Design review of an antibody Fv against a Flavobacteriaceae Crp/Fnr family regulator

The starting design was an antibody Fv that sat against a Crp/Fnr family transcriptional regulator from Flavobacteriaceae, with CDR loops from both chains reaching across several helices and the loops between them. All structures and effects on binding described here were estimated by computation, and none has been tested in an experiment.

Target sequence: MKNLIKYAIKYGLSEDLIQEINLNGKQIEIKKNENILNVGEHSKYIYIVIKGGFISQYFDDNKSKFRTTSFHIDNYHPFMTQPESYFSKKPSDTQIKAFKNSQVIEFHRNTIEKLSLKHKSFDKFCNTHIIEALIFINQIKSKLIGLPKDKLYDYLLEEHGPITKNVPSKYIAEFMGVTPQWLSKIKRTS

Starting design: VH: QVQLVQSGAEVKKPGSSVKVSCKASGGTFSNSFIHWVRQAPGQGLEYLGYIDFAEDNTNYNEKFKGRVTITADKSTSTAYMELSSLRSEDTAVYYCARDDEGLLLNPLAYWGQGTMVTVSS VL: DVVMTQSPLSLPVTLGQPASISCRSSQSLRFFYGTKLLYWFQQRPGQSPRRLIYKASNRDSGVPDRFSGSGSGTDFTLKISRVEAEDVGVYYCMQDLLPPFTFGQGTKLEIK

A model of the two together, with the target as the first chain:
Amino acid sequence: MKNLIKYAIKYGLSEDLIQEINLNGKQIEIKKNENILNVGEHSKYIYIVIKGGFISQYFDDNKSKFRTTSFHIDNYHPFMTQPESYFSKKPSDTQIKAFKNSQVIEFHRNTIEKLSLKHKSFDKFCNTHIIEALIFINQIKSKLIGLPKDKLYDYLLEEHGPITKNVPSKYIAEFMGVTPQWLSKIKRTS
Amino acid sequence: QVQLVQSGAEVKKPGSSVKVSCKASGGTFSNSFIHWVRQAPGQGLEYLGYIDFAEDNTNYNEKFKGRVTITADKSTSTAYMELSSLRSEDTAVYYCARDDEGLLLNPLAYWGQGTMVTVSS
Amino acid sequence: DVVMTQSPLSLPVTLGQPASISCRSSQSLRFFYGTKLLYWFQQRPGQSPRRLIYKASNRDSGVPDRFSGSGSGTDFTLKISRVEAEDVGVYYCMQDLLPPFTFGQGTKLEIK
Repeated sequence: MKNLIKYAIKYGLSEDLIQEINLNGKQIEIKKNENILNVGEHSKYIYIVIKGGFISQYFDDNKSKFRTTSFHIDNYHPFMTQPESYFSKKPSDTQIKAFKNSQVIEFHRNTIEKLSLKHKSFDKFCNTHIIEALIFINQIKSKLIGLPKDKLYDYLLEEHGPITKNVPSKYIAEFMGVTPQWLSKIKRTS
Repeated sequence: QVQLVQSGAEVKKPGSSVKVSCKASGGTFSNSFIHWVRQAPGQGLEYLGYIDFAEDNTNYNEKFKGRVTITADKSTSTAYMELSSLRSEDTAVYYCARDDEGLLLNPLAYWGQGTMVTVSS
Repeated sequence: DVVMTQSPLSLPVTLGQPASISCRSSQSLRFFYGTKLLYWFQQRPGQSPRRLIYKASNRDSGVPDRFSGSGSGTDFTLKISRVEAEDVGVYYCMQDLLPPFTFGQGTKLEIK
């Protein structure tokens, strides 16, 4: 919570507006291994992870199993939705699962839209956040494609420590496209 | 080209106030943060606070609480910093600075030329 | 307040030789999305400060490529690969993770 307030203030939200936003949110607890969004559901909400963490997964038809594509962790990447479903209002082709007991603040799409219309600074904050998230996603994607797997892990450790510290190794391995055994070896030599 | 032009040097007596202006030209001004930073002679840089020019939101360094006031005039694209109850240790060059253009708001991209404020009896 | 500690405070360098300036923060400057809220400024004699590096490693437009920034967490470095005469001045690191924004003490770079 403290770091979320710092983030909001850094990008131009007043303390009074932060309080108004918080009053419009609903706190929800999600148990480890529970989905907050299932495949086929409509994503109507933005979630802010205040404690814990989540993985986004799609079903890989070729391997008949889910594969982890992104991470949402408190104090690192706390803003969470399924963007294609949320913005296009279509059923989600991914699920979002808690990898530990978690707490989120839930905001309905309509609440976010009303706040953006009412407060120019909130609209600016949302736009700035979207740009920062896009850069973040693009940087990780470029490394995922372009680096050998041992260099990719070194990159995550150095530049994205919250992933390597908090996420169970099996989901990191899914994200990297390696076996858990291979990842265990790399972690010992790093 | 973004330019920040500050008001001229001032000599003040202890206990008085000073108001330094910072006029911006060029670039997009209306979505900018304007920051104030000072530098005592032979010393390092010290942050005073900012104003969000679009929303008139301010933030002040707690060290100067109650003595510093930062304001803006959108019609003239000018920010102001007023420091009250001046003391000799307030003798410094006072700079205004603003963030990058664009949405990412990386701080202190453009700097004014500085305004020397001398406080002496 | 986040304390920013620079070393060395005085840096005499021979023309054409490399220079390295260290900055350490009292807490991690890592933020959301893996950003590092650390900035480098140059102040030439008699001039206003000029930003050189934003978010630890991104060079500003017009800054020569002999300047580079690196680092993570609490430990950051500004490097000049070949010092030129116009590089004389004082160099500051700064953080904007927590208000008030705070600067290091400065490193005075001089030509031997």

Binder residues carry H: for the heavy chain or L: for the light chain, and target residues have no prefix. Numbering runs sequentially along each chain.

CDR-L1 made the broadest contact. L:F32 lay among N3, L4, Y7, N75, Y76 and P78, while L:Y33 paired its backbone with that of Y76, hydrogen bonded to H129 and rested against H77, E132, A133 and F136. In CDR-L3, L:D96 formed a salt bridge with K10 and L:L98 leaned on K6. The heavy chain met G12, S14 and S121 through CDR-H1 and CDR-H2, and I131 through H:L103 and H:L104 of CDR-H3.

The first mutant, L:L98E, was predicted to boost binding. The leucine had offered only a hydrophobic surface to the helical residue K6, whereas glutamate kept that contact and added a salt bridge. A polar side chain probably suited the surroundings of this lysine better. The mutant became the working design, the base for further changes.

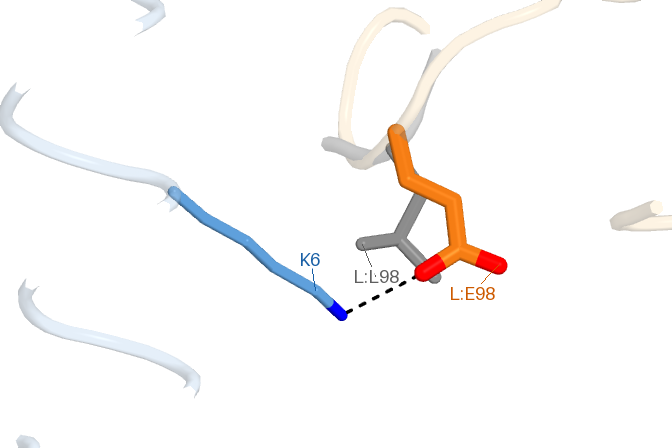
L:L98E beside target K6, with the old side chain in gray, the new one in orange and the target in blue. These views use one predicted model apiece and draw its polar contacts as dashes; a bond that most other predictions lack is treated as absent in the text.

L:D96Q, also in CDR-L3, left predicted binding about the same. Glutamine gave up the salt bridge with K10 but still lay against the lysine, which suggested that a neutral polar contact could stand in for the charged one. The working design kept its aspartate.

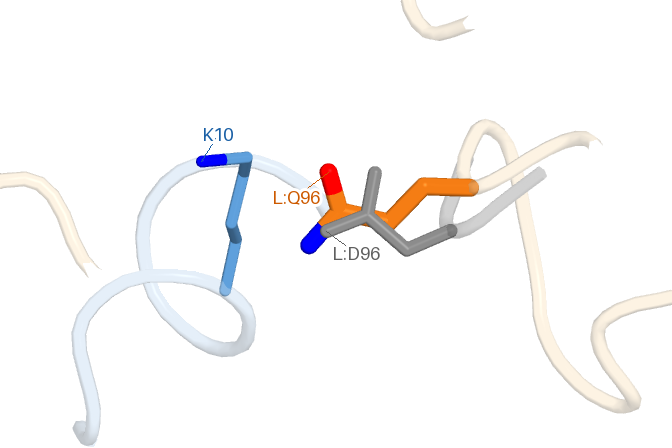
L:D96Q beside target K10.

H:D52F + H:E55D + L:L37K had no appreciable effect on predicted binding. In CDR-H2, H:D52 had only grazed G12, while the phenylalanine reached S121 and K124. The shorter H:D55 preserved the glutamate's contacts with S121 and added hydrogen bonds to the backbone of K120 and S121. In CDR-L1, however, L:K37 put a positive charge near K10, which the leucine had scarcely reached. Gains and repulsion may have cancelled, but this mutant could not separate them. It was not carried forward.

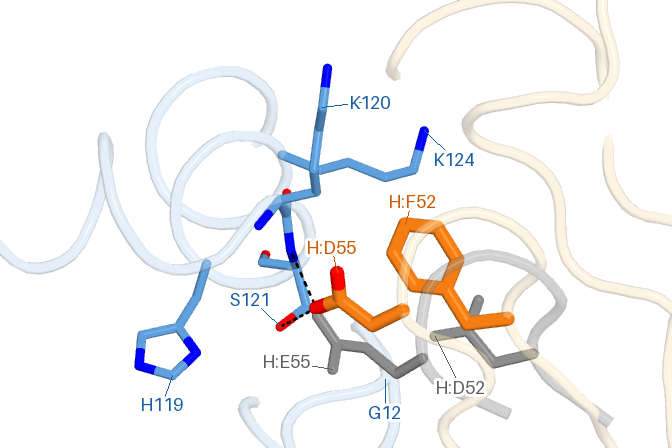
H:E55D and H:D52F with target G12, H119, K120, S121 and K124.

L:F32N was predicted to diminish binding sharply. The phenylalanine had spanned the target's N-terminal helix and the loop from N75 to P78, but asparagine retained only Y76 and P78. A small polar amide apparently could not replace a ring lying against L4 and Y7, and new heavy-chain contacts did not make up the difference. L:F32 stayed.

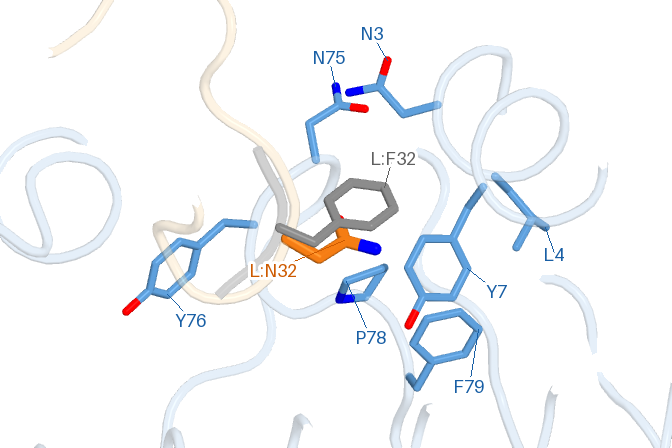
L:F32N among target N3, L4, Y7, N75, Y76, P78 and F79.

At the neighboring position, L:Y33I was predicted to diminish binding greatly and was dropped. The mutant could not be placed reliably on the target, so its contacts were unknown. Isoleucine lacks both the flat ring and the hydroxyl of tyrosine, and plausibly could neither reach from H77 to A133 and F136 nor replace the hydrogen bond to H129.

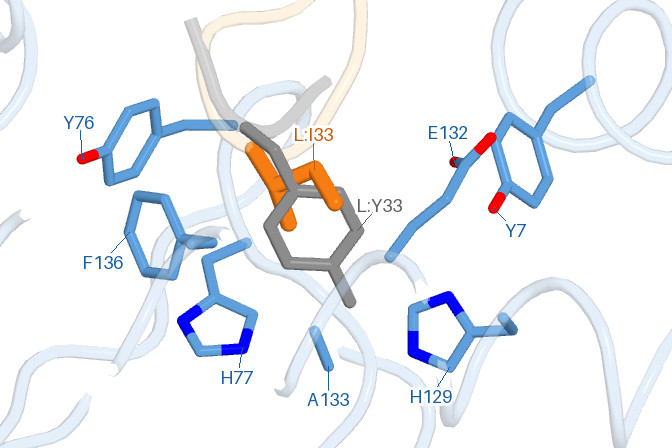
L:Y33I with target Y7, Y76, H77, H129, E132, A133 and F136.

The CDR-L1 mutant L:R30H + L:F31L + L:F32N was predicted to diminish binding. Histidine lost the arginine's hydrogen bond to the E158 backbone and only brushed N3. Leucine touched N3 and Y7 where L:F31 had touched K6 and Y7, and L:N32 held only Y7 and P78. The decline was smaller than with L:F32N alone, so the other changes may have compensated in part, perhaps through a new hydrogen bond from L:T35 to E132. None of them was kept.

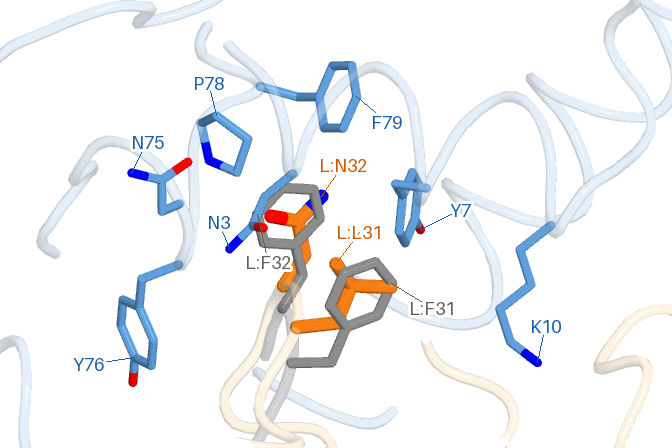
L:F32N and L:F31L with target N3, Y7, K10, N75, Y76, P78 and F79.

H:D52N was predicted to boost binding. Where aspartate had made marginal contact with G12, asparagine hydrogen bonded to the backbone of that loop residue. The two side chains are similar in size, but the amide can donate a hydrogen bond and carries no charge, which may have suited the exposed backbone. Elsewhere, H:E55 gained contact with S14, H:L104 with I135 and H:L105 with Y11. This change joined L:L98E in the working design.

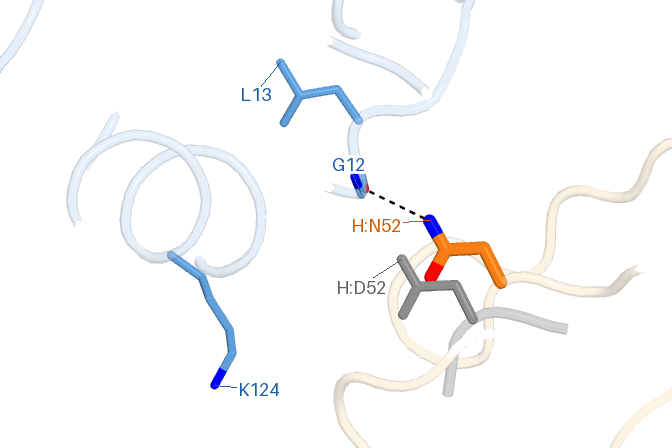
H:D52N near target G12, L13 and K124.

With L:L37K alone, predicted binding was essentially unchanged. The leucine had been at the fringe of K10, and the lysine found no lasting partner. Contacts shifted in the heavy chain, where H:D99 gained a salt bridge with K10 while H:N52 lost its bond to G12. Position 37 seemed to contribute little directly, and the leucine was retained.

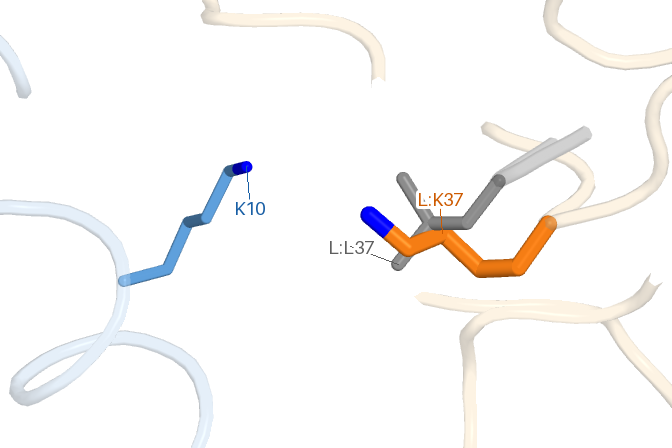
L:L37K near target K10.

H:L104Y + L:F32S + L:Y33L was predicted to diminish binding severely and was discarded. It replaced a CDR-H3 leucine that had lain on I131 and I135 and removed both central aromatic rings of CDR-L1, and no dependable bound arrangement emerged. The earlier single changes at L:F32 and L:Y33 made the loss of those rings a likely cause, though the share of H:L104Y remained unknown.

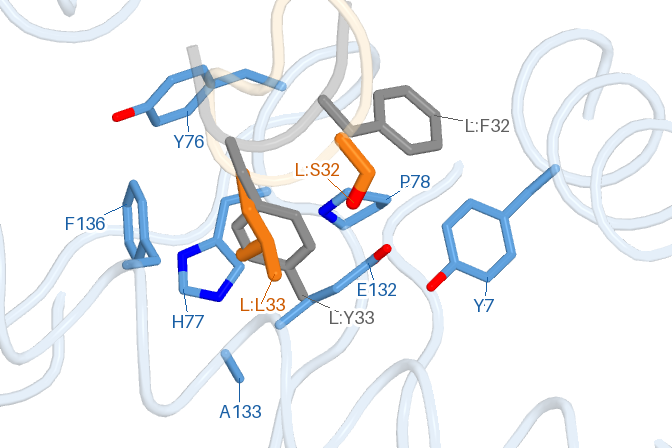
L:Y33L and L:F32S with target Y7, Y76, H77, P78, E132, A133 and F136.

The CDR-L1 change L:G34P was predicted to diminish binding. Glycine had skimmed Y76, E159 and H160, whereas proline pressed against F136 and H160. L:F32 gained a backbone hydrogen bond with H77, but L:R30 lost its bond to E158, and the heavy chain lost contacts with S14 and I135. Proline restricts the backbone, so the added contact may have come at the cost of fit elsewhere. The working design was left as it was.

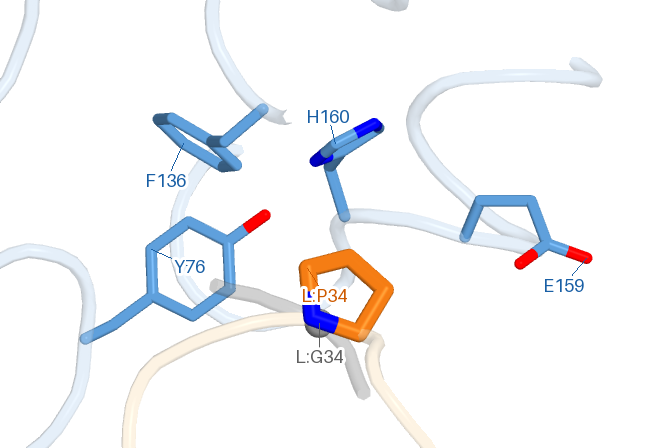
L:G34P with target Y76, F136, E159 and H160.

H:N31D, in CDR-H1, was predicted neither to boost nor to diminish binding. Asparagine had rested against K124, while aspartate formed a salt bridge with K120 and bonded to K124 through its backbone. Salt bridges to surface lysines often yield little because water solvates both partners well, which may explain the result. The change was not adopted.

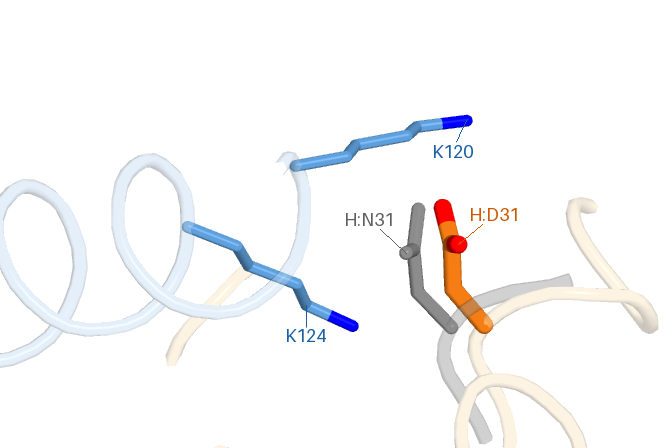
H:N31D with target K120 and K124.

L:F32I + L:Y39E + L:E98T was predicted to diminish binding by a wide margin. Isoleucine touched Y7, N75, P78 and F79 but lacked the ring's contacts with N3, L4 and Y76. Threonine lost the salt bridges that L:E98 had made with K2 and K6, and L:E39 made no stable contact where tyrosine had just reached K10. CDR-H3 also lost contacts with T128, I131 and I135. No single change could be blamed, and all were set aside.

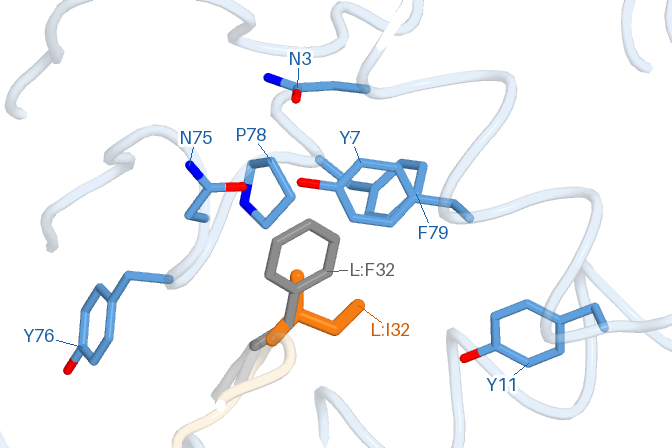
L:F32I among target N3, Y7, Y11, N75, Y76, P78 and F79.

In CDR-H2, H:Y50L was predicted to diminish binding. The tyrosine had made only glancing contact with I9 and the leucine made none consistently, so direct contacts explained little. H:L104 came away from I131 and I135, and L:K55 lost a hydrogen bond to Y11, hinting that the ring helped position nearby loops. H:Y50 was retained.

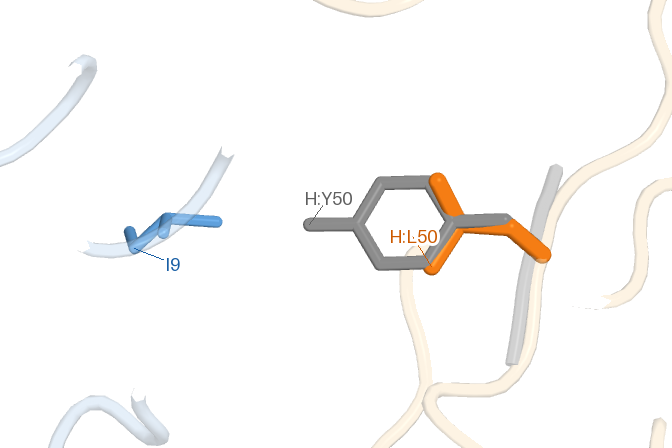
H:Y50L near target I9.

H:N52F + H:E55D + L:G34P was predicted to boost binding. Phenylalanine traded the asparagine's hydrogen bond to G12 for contact with S121 and K124, whose long aliphatic stem can accommodate a ring. H:D55 gave up the glutamate's contact with S14, kept the bond to S121 and added bonds to the backbone of K120 and S121, at the start of a helix, where aspartate is often favorable. Proline settled against Y76 and F136, replacing the glycine's faint contacts, and H:Y50 gained a hydrogen bond to the I9 backbone.

The proline had been unfavorable alone, and the same CDR-H2 pair had brought no gain alongside L:L37K. The benefit therefore appeared to depend on the combination and could not be assigned to one change. All three entered the working design.

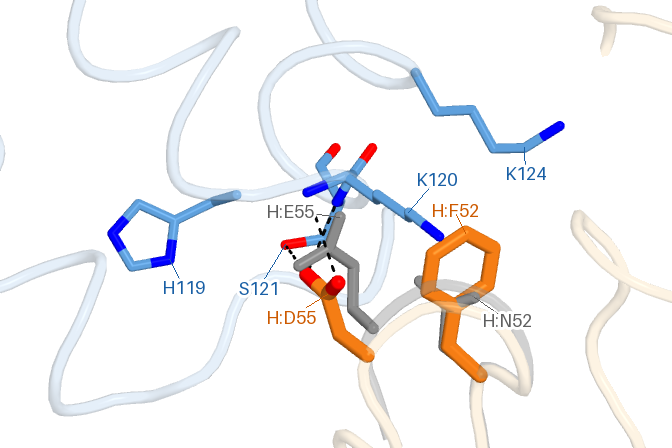
H:E55D and H:N52F with target H119, K120, S121 and K124, the old binder laid onto the new pose.

Reversing a charge with L:E98K made little difference to predicted binding. Lysine still lay against K6, although a like charge now replaced the salt bridge. This argued against the salt bridge as the whole reason for the earlier gain at this position. A long polar side chain in place of leucine may have mattered more, though the two changes were made in different backgrounds. L:E98 stayed.

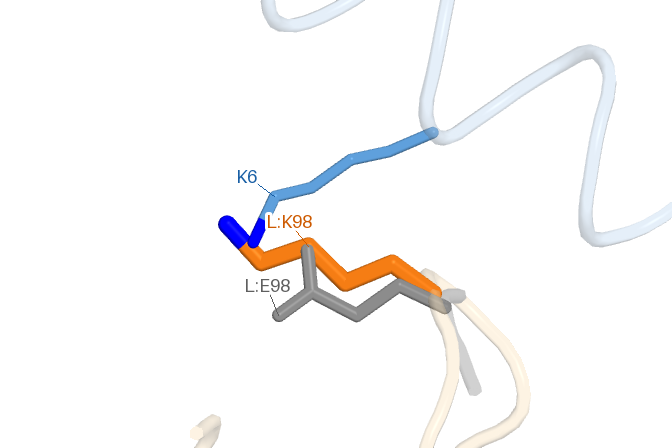
L:E98K beside target K6.

The best design overall was the one produced by H:N52F + H:E55D + L:G34P. It differed from the start by H:D52F + H:E55D + L:G34P + L:L98E, which together were predicted to boost binding greatly, and its interface was modeled with confidence.

Final design: VH: QVQLVQSGAEVKKPGSSVKVSCKASGGTFSNSFIHWVRQAPGQGLEYLGYIFFADDNTNYNEKFKGRVTITADKSTSTAYMELSSLRSEDTAVYYCARDDEGLLLNPLAYWGQGTMVTVSS VL: DVVMTQSPLSLPVTLGQPASISCRSSQSLRFFYPTKLLYWFQQRPGQSPRRLIYKASNRDSGVPDRFSGSGSGTDFTLKISRVEAEDVGVYYCMQDLEPPFTFGQGTKLEIK

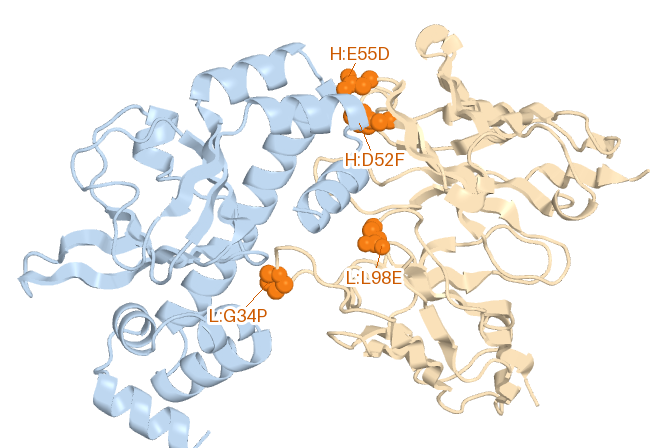
The final complex, with the target in pale blue, the binder in pale orange and the side chains that differ from the start as orange spheres.

Above all, the predictions favored keeping the aromatic pair in CDR-L1, with L:F32 between the N-terminal helix and the loop around P78, and L:Y33 against H77, A133 and F136. In CDR-H2 they favored tyrosine at H:50, and at H:52 either an amide bonding to the G12 backbone or a phenylalanine against S121 and K124. The phenylalanine was favored only together with aspartate at H:55, bonding to the backbone of K120 and S121, and proline at L:34. Beside K6, a long polar side chain of either charge appeared to suit L:98.

The predictions argued against smaller or nonaromatic residues at L:32 and L:33, leucine at H:50, and proline at L:34 without the accompanying CDR-H2 changes. Adding or removing a salt bridge to the target's lysines, when one polar residue replaced another, did little on its own. Predicted binding to this surface seemed to rest more on well-fitted aromatic rings and hydrogen bonds to the target's backbone than on matching its charges.